The target is molybdenum cofactor guanylyltransferase from Sphingomonadaceae.

Target sequence: MKTGVLGAILAGGQSRRFGTDKAQALLAGRPLIEHAIDCLARQVDQVIIVGRPPGNSGVGAIPDRPIAGLGPLGGLNAALHHARESGFDAVVTIGCDMPSLPRDLVARLRTAAGPSFLDGMPVVGFWPSSLAVLLDEHLASGLEHSMRGWAKKNAATAIVLPGDLPNINTPADLAALSGSKPID

Starting binder: QPRLSDEQFRRLVRRYLREFARAELEASREMRRQARRGGRRSGERAREELRQWFRSRARNFLDFLRERFRRQ

The two are predicted to dock like this:
């Protein structure tokens, strides 16, 4: 049985509220996306970036499927097909603006018997790679682009965390994290 | 689930061609920048990586088209 988990950082569609590419904003001298890679890599067997060309991070990058501009489901679809081709049995998705994660995030998502996502933040989820063909069909059949709609269609379990995940939406959010002392 | 109408399909193809053209121009500019900075071998590697990324984009779209035509 395949047992591997692929971590996919969905990076294809950056918010412009930040004034620049949010994924490249620096936290402690490093781009946000590199913090996200480090956090996810602790909990999965391999990390990829989806929706951006390769950069200097040392992790692989793949484009959205079938095309760019379909929102996070295009990134998930690419990741699911990559997972099947590479022998992973599931994909965990996060956003590229998530510089810290609970150390047990993937374990919590896996408590469900099937697909799951964080309540209120459906871009963060656990998706069996067997869903790849269904997502191809979903994208081919219509205009539903939301992760929430996809999660509902697959009866994905909403997982509630005991606290909020930080993500960086504004320069003030970044400044607040930069002023914090490291926690060990 | 309903399939894309012919008009929705044409819109998707036009979007793909615009995105591809835009990305090709950006890749060309990036290749020139890297060739100036990193010499001939470094520029060739960056160029090949971008080419492979764009080939993957084309493959992703062509697989989608083949599925649409297979079901017709």
């Amino acid at each position: 049985m395949k047992t591997g988990v692929l971590g996919a950082i969905l990076a294809g569609g950056q918010s412009r509220r930040f004034g620049t590419d949010k994924a490249q904003a620096l936290l402690a001298g490093r781009p946000l996306i590199e913090h996200a890679i480090d956090c996810l890599a602790r909990q999965v067997d391999q990390v990829i970036i989806v929706g951006r060309p390769p950069g200097n991070s040392g992790v692989g990058a793949i484009p959205d499927r079938p095309i760019a501009g379909l929102g996070p489901l295009g990134g998930l679809n690419a990741a699911l097909h990559h997972a099947r081709e590479s022998g992973f049995d599931a994909v965990v998705t996060i956003g590229c603006d998530m510089p810290s994660l609970p150390r047990d995030l993937v374990a919590r998502l896996r408590t469900a018997a099937g697909p799951s996502f964080l309540d209120g933040m459906p871009v963060v989820g656990f998706w069996p790679s067997s869903l790849a063909v269904l997502l191809d069909e979903h994208l081919a059949s219509g205009l539903e682009h939301s992760m929430r709609g996809w999660a509902k269609k697959n009866a994905a379990t909403a997982i509630v965390l005991p606290g909020d995940l930080p993500n960086i939406n504004t320069p003030a959010d970044l400044a607040a994290l930069s002023g914090s002392k490291p926690i060990d | 689930q309903p399939r894309l109408s012919d008009e929705q399909f044409r819109r998707l193809v036009r979007r793909y061609l615009r995105e591809f053209a835009r990305a090709e121009l950006e890749a060309s500019r990036e290749m020139r920048r890297q060739a100036r900075r990193g010499g001939r071998r470094s520029g060739e590697r960056a160029r090949e990586e971008l080419r492979q990324w764009f080939r993957s984009r084309a493959r992703n779209f062509l697989d989608f088209l083949r599925e649409r035509f297979r079901r017709q």

Every structure and outcome here is a computed prediction, and no binding was measured.

## Design 1: position 53

Problem: Classify the predicted effect of changing binder tryptophan 53 to valine as increased, decreased or unchanged binding.

Solution: Decreased. This second-helix replacement may sacrifice useful nonpolar surface, but neither version docks convincingly, so contacts cannot explain the loss. The starting binder remains the parent, the best design so far.

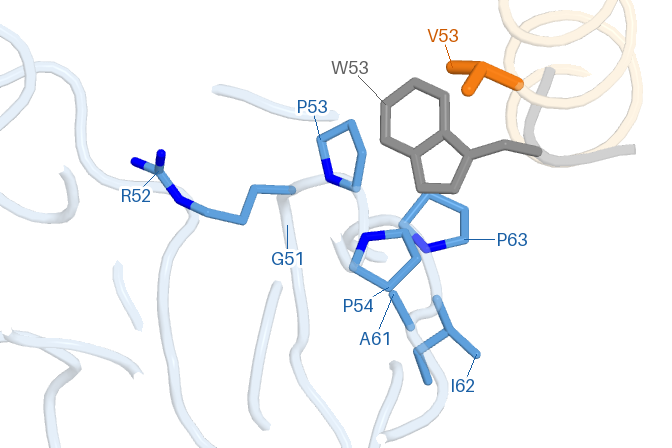
Tryptophan 53 to valine near target Gly51–Pro54 and Ala61–Pro63, with the old side chain gray, the new orange and target residues blue. Each close-up shows one of several predicted models, with close polar atoms joined by dashes; some don't hold up in repeat predictions, and the text doesn't count them.

## Design 2: position 2

Problem: If proline 2 were changed to alanine, would predicted binding suffer?

Solution: No, it would hold steady. The parent's placement is uncertain, and Ala2, early in the first helix, finds no lasting partner. The parent stays.

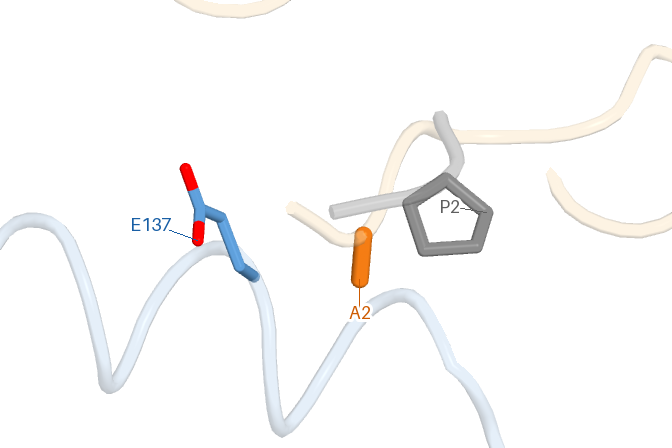
Proline 2 to alanine near target Glu137, with the old binder overlaid on the new pose.

## Design 3: position 63

Problem: Is any binding benefit predicted from aspartate 63 to isoleucine?

Solution: No benefit, no harm. The second helix trades a charge for a hydrophobic branch, but docking remains unresolved and the replacement is dropped.

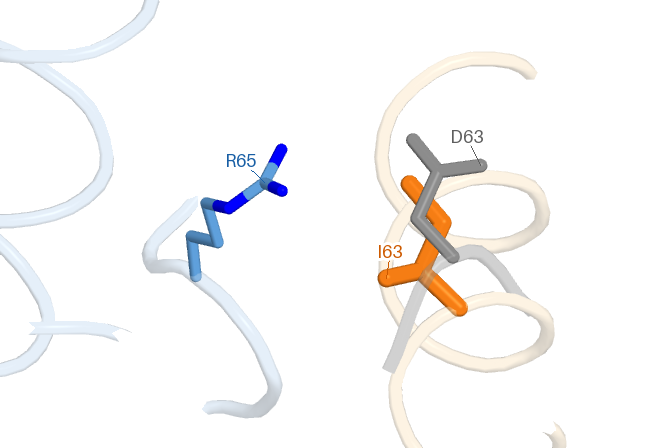
Aspartate 63 to isoleucine near target Arg65.

## Design 4: position 59

Problem: Tighter or looser predicted binding after arginine 59 to glutamate?

Solution: Neither, really. The charge reverses on the second helix, but Glu59 makes no consistent contact with the target. Arginine stays.

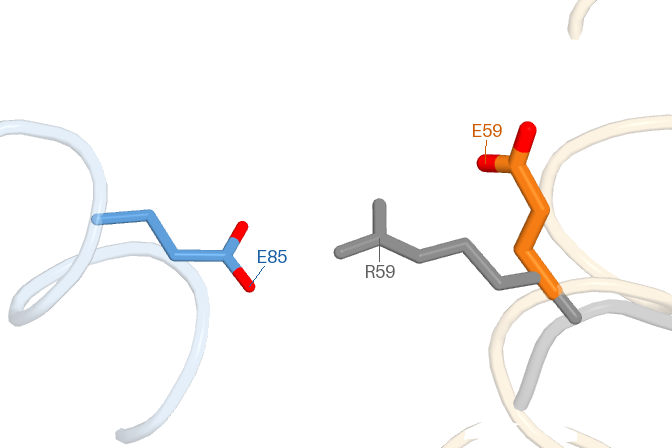
Arginine 59 to glutamate near target Glu85.

## Design 5: position 50

Problem: Does leucine 50 to alanine reduce predicted binding?

Solution: No, it increases it, and the binder now adopts a credible pose. Ala50, in the second helix, has no persistent target contact, so the benefit is probably indirect: less bulk may let neighboring residues settle against the target. This becomes the parent.

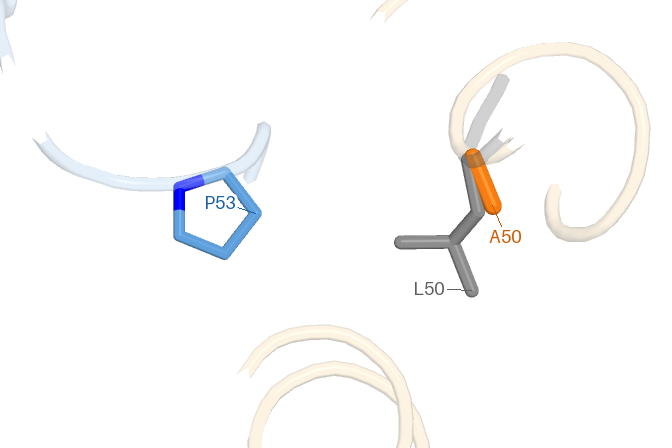
Leucine 50 to alanine near target Pro53.

## Design 6: position 53

Problem: Is binding expected to increase, decrease or stay unchanged with tryptophan 53 to phenylalanine?

Solution: It decreases. In the parent, Trp53 lies against target Gly51 through Pro54 and Ala61 through Pro63; with phenylalanine, the pose becomes unreliable. Since valine also loses ground, this proline-rich patch seems to need tryptophan's broad double ring, which is retained.

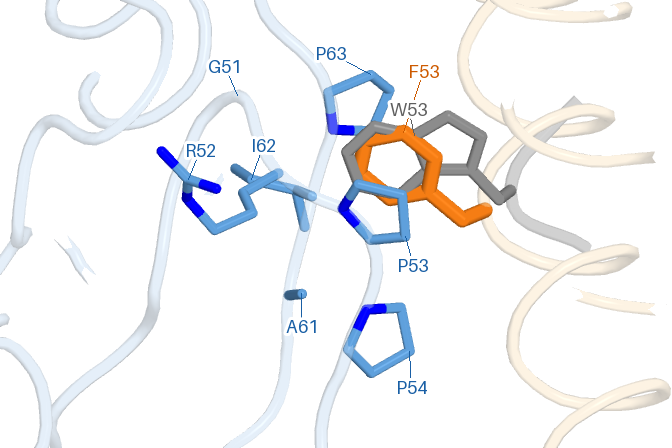
Tryptophan 53 to phenylalanine near target Gly51–Pro54 and Ala61–Pro63.

## Design 7: position 57

Problem: If arginine 57 became lysine, would modelled binding suffer?

Solution: No, it would hold steady. Both second-helix side chains rest on target Pro63, presumably through their hydrocarbon stems. The binder shifts, bringing its Gln8 to target Ser141 and its Phe64 to target Asp136, without net gain. The parent stays.

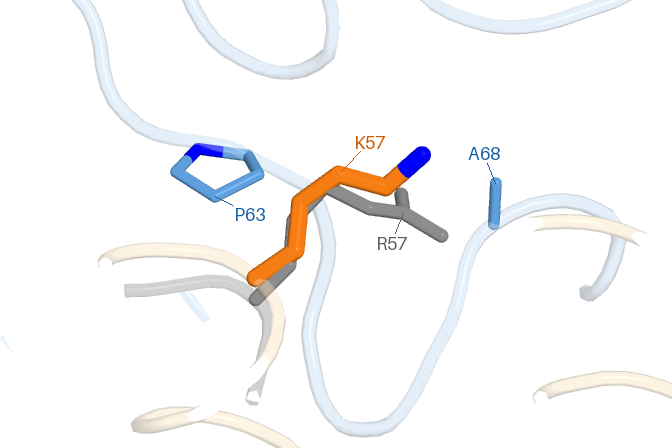
Arginine 57 to lysine near target Pro63 and Ala68.

## Design 8: position 27

Problem: Any predicted benefit from alanine 27 to threonine?

Solution: No benefit, no harm. Ala27, in the first helix, only grazes target Pro53, and threonine loses that touch as the binder shifts. The position appears peripheral, and alanine stays.

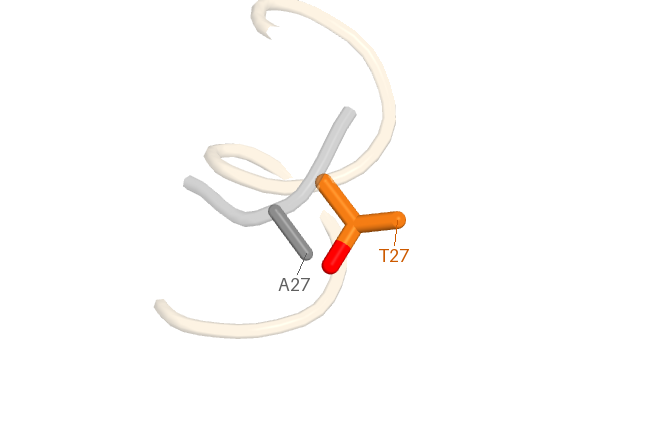
Alanine 27 to threonine, with the old binder overlaid on the new pose and no target residue close enough to draw.

## Design 9: positions 49, 57 and 63

Problem: Tighter or looser predicted binding after glutamate 49 to lysine, arginine 57 to aspartate and aspartate 63 to tyrosine?

Solution: Much looser, with no dependable docking. In the parent's second helix, Glu49 touches target Pro54, Arg57 touches target Pro63, and Asp63 forms a salt bridge with target Arg65. Tyrosine cannot supply that charge, and aspartate lacks arginine's long stem, but no single replacement can be blamed. All are dropped.

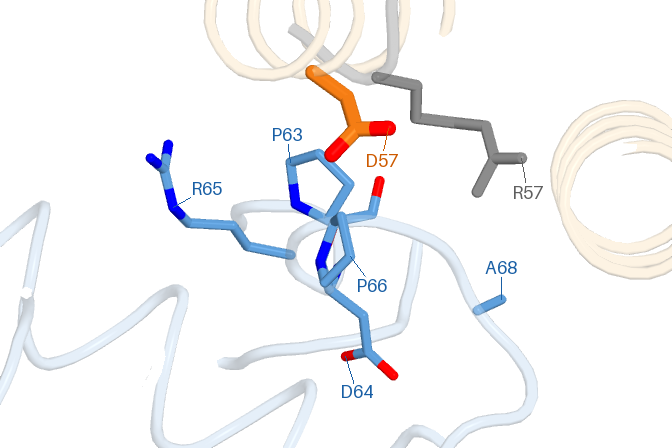
Arginine 57 to aspartate near target Pro63–Pro66 and Ala68, with the variant overlaid on the parent's pose.

## Design 10: position 16

Problem: Does tyrosine 16 to tryptophan reduce computed binding?

Solution: No, it increases it. From the first helix, tyrosine reaches only target Ile67, whereas tryptophan also covers Pro66 and Leu70. The larger ring probably buries more of this hydrophobic loop. Binder Phe61 and Phe64 also gain contacts, with target Pro66 and Asp136 respectively. This becomes the parent.

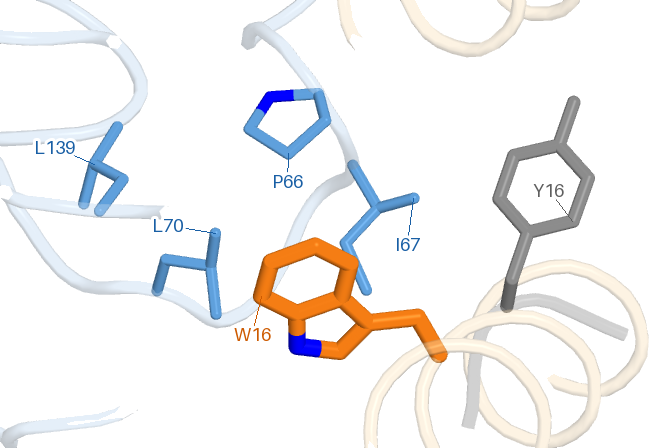
Tyrosine 16 to tryptophan near target Pro66, Ile67, Leu70 and Leu139.

## Design 11: positions 19, 26 and 64

Problem: Classify the predicted effect on binding of glutamate 19 to aspartate, glutamate 26 to aspartate and phenylalanine 64 to tyrosine.

Solution: Unchanged. In the first helix, position 19 still brushes target Ile67, while the shorter Asp26 loses a salt bridge to target Arg16. In the second, Tyr64 gains hydrogen bonds to the backbone of target Asp136 and Ala140 but gives up packing against Leu139 and Ala140. Gains and losses may cancel, and the parent stays.

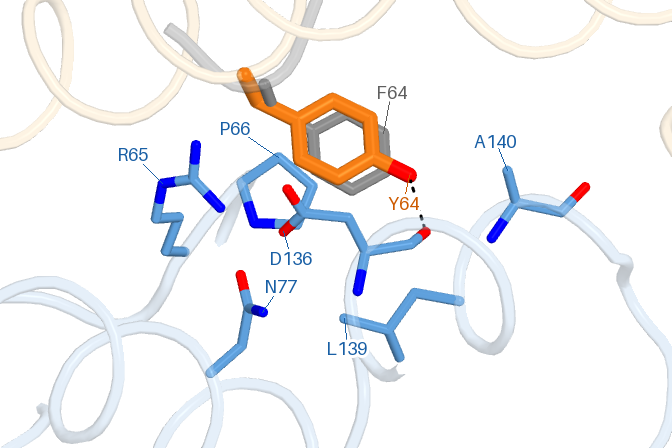
Phenylalanine 64 to tyrosine near target Arg65, Pro66, Asn77, Asp136, Leu139 and Ala140.

## Design 12: position 59

Problem: If arginine 59 were changed to lysine, would predicted binding suffer?

Solution: No, it would hold steady. Either residue only skims target Glu85. Glutamate is also neutral in an earlier parent, so charge here seems unimportant. Arginine stays.

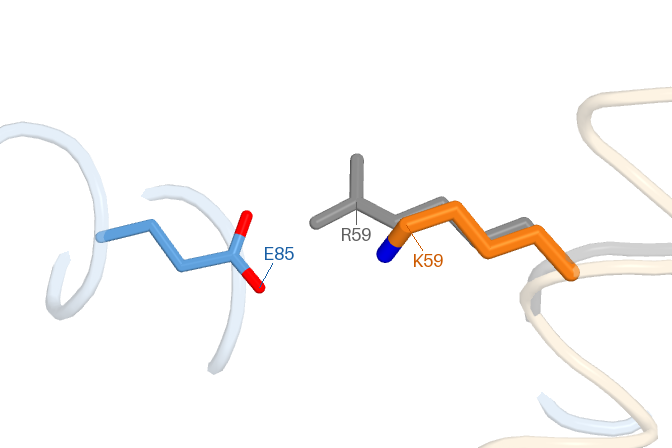
Arginine 59 to lysine near target Glu85.

## Design 13: positions 8, 60 and 67

Problem: Any binding benefit from glutamine 8 to arginine, asparagine 60 to histidine and glutamate 67 to aspartate?

Solution: Yes, a predicted benefit. Arg8, in the first helix, gains a faint touch on target Ser141. In the second helix, His60 preserves asparagine's hydrogen bonds to the backbone of target Pro63 and Asp64, and extends its packing from Arg65 to Ile62 and Pro63. Asp67 gains a salt bridge to target Arg65, though it remains near the like-charged Asp136.

Binder Arg71 also pairs with target Asp136. Better packing and charge pairing may both help, but credit cannot be divided. All three replacements enter the new parent.

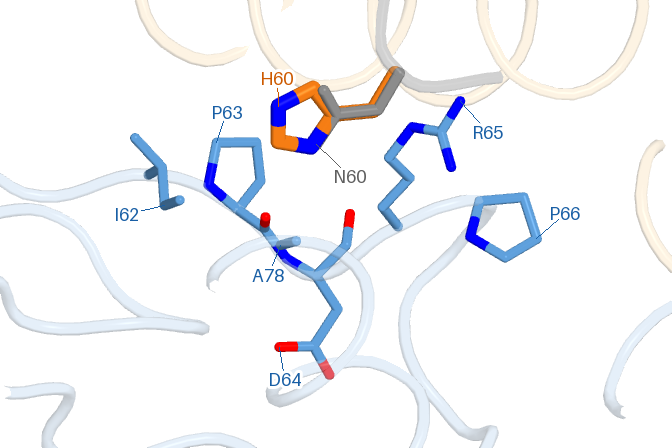
Asparagine 60 to histidine near target Ile62–Pro66 and Ala78.

## Design 14: position 12

Problem: Tighter or looser modelled binding after leucine 12 to phenylalanine?

Solution: Tighter. Both first-helix residues sit against target Ala140, and binder Phe9 and Phe64 actually lose contacts, so the contacts do not explain the gain. A flat ring may simply cover the small alanine better. This becomes the parent.

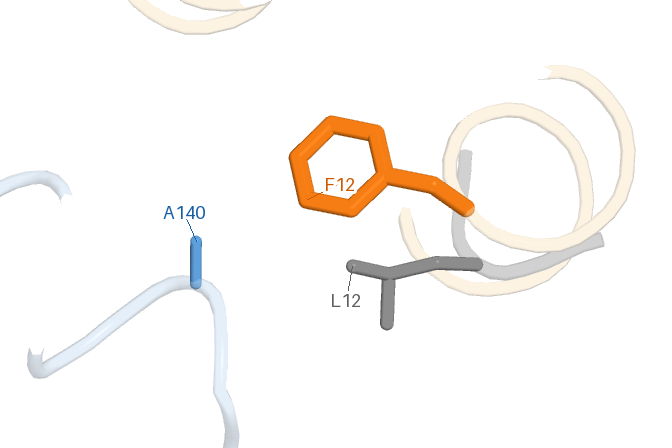
Leucine 12 to phenylalanine near target Ala140, with the old binder overlaid on the new pose.

## Design 15: position 1

Problem: Does glutamine 1 to serine reduce predicted binding?

Solution: No, binding holds. Neither residue engages the target from this terminal loop. A salt bridge appears between binder Arg68 and target Glu137 without clear benefit, and the parent stays.

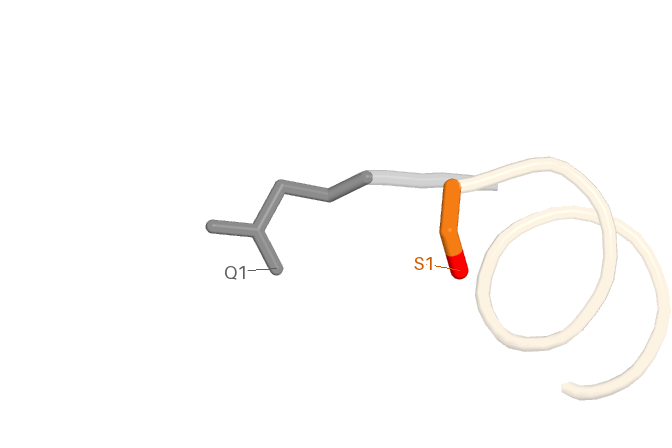
Glutamine 1 to serine, with no target residue close enough to draw.

## Design 16: position 61

Problem: Classify predicted binding after phenylalanine 61 to leucine as increased, decreased or unchanged.

Solution: Greatly decreased. Leucine keeps this second-helix position's backbone hydrogen bond to target Pro66 and its packing against Ile67, although binder His60 loses target Ile62. So small a contact change hardly explains the drop; the ring may help brace the interface. Phenylalanine stays.

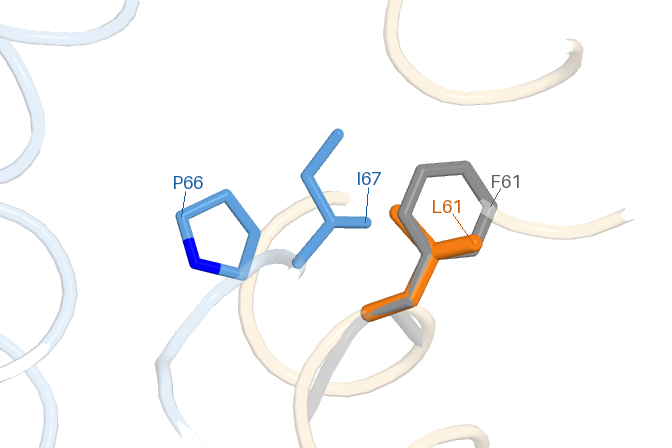
Phenylalanine 61 to leucine near target Pro66 and Ile67.

## Design 17: position 12

Problem: If phenylalanine 12 became valine, would binding be expected to suffer?

Solution: Yes, it would. Firm packing against target Ala140 gives way to glancing contacts with Ala140, Ser141 and Gly142, and new contacts elsewhere do not compensate. Phenylalanine outperforms both leucine and valine, suggesting that a large ring fits best. It stays.

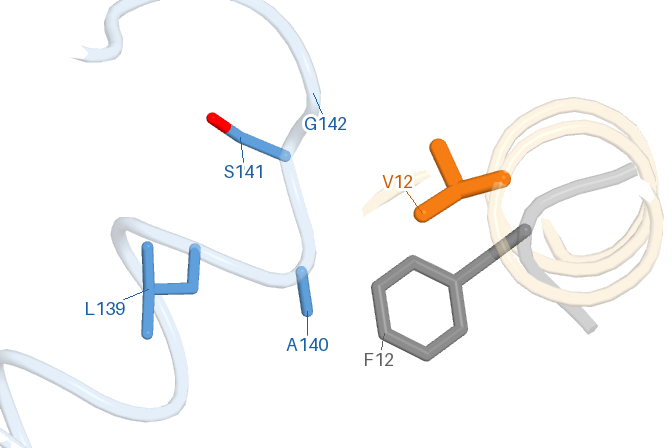
Phenylalanine 12 to valine near target Leu139–Gly142, with the old binder overlaid on the new pose.

## Design 18: position 16

Problem: Any predicted binding benefit from tryptophan 16 to phenylalanine?

Solution: None. It is a severe liability. Tryptophan spans target Pro66, Ile67, Leu70 and Ala140, while phenylalanine keeps only Ile67. The binder shifts, and its Phe20 loses target Ile67. As with tyrosine, a single ring seems too small, so tryptophan stays.

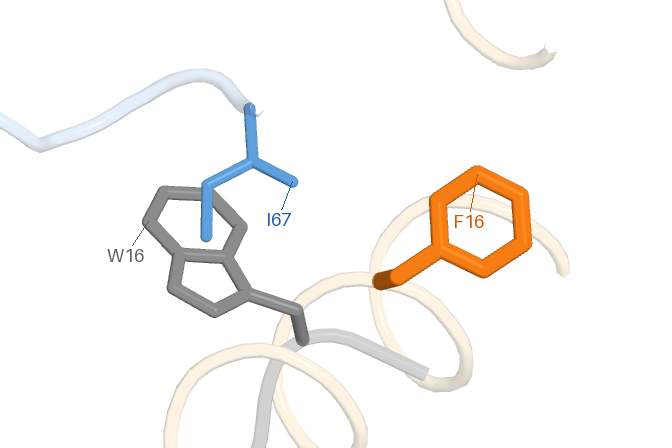
Tryptophan 16 to phenylalanine near target Ile67, with the old binder overlaid on the new pose.

## What the target favors

The best overall is design 14, which has a confidently modelled interface and far better predicted binding than the start. It carries Arg8, Phe12, Trp16, Ala50, His60 and Asp67.

Final binder: QPRLSDERFRRFVRRWLREFARAELEASREMRRQARRGGRRSGERAREEARQWFRSRARHFLDFLRDRFRRQ

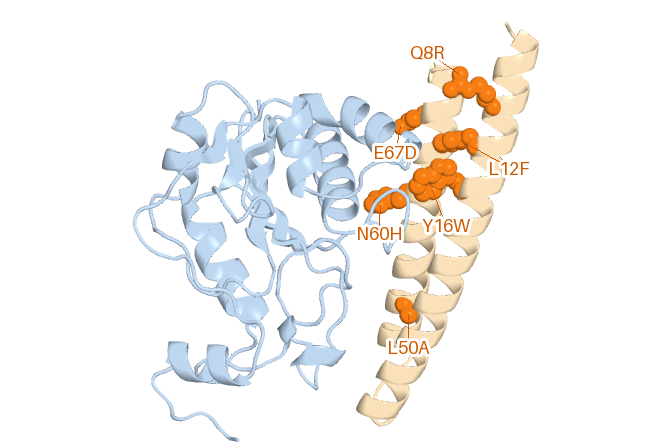
The final complex, with the target pale blue, the binder pale orange and side chains differing from the start as orange spheres.

The predictions favor large aromatic side chains against the target's nonpolar patches. Binder Trp53 covers target Gly51–Pro53 and Ala61–Pro63. Binder Trp16 and Phe61 meet the loop around target Ile67, and binder Phe12 covers target Ala140. At binder position 50, alanine is preferred to leucine.

Around this core, the model supports backbone hydrogen bonds from binder His60, an acid at binder position 67 facing target Arg65, and binder Arg71 facing target Asp136 and Glu137, though none is tested alone. Binder positions 1, 2, 27 and 59 tolerate the replacements tried.

Above all, the predictions argue against smaller side chains at binder positions 12, 16, 53 and 61, even when they remain hydrophobic and appear to keep the same contacts.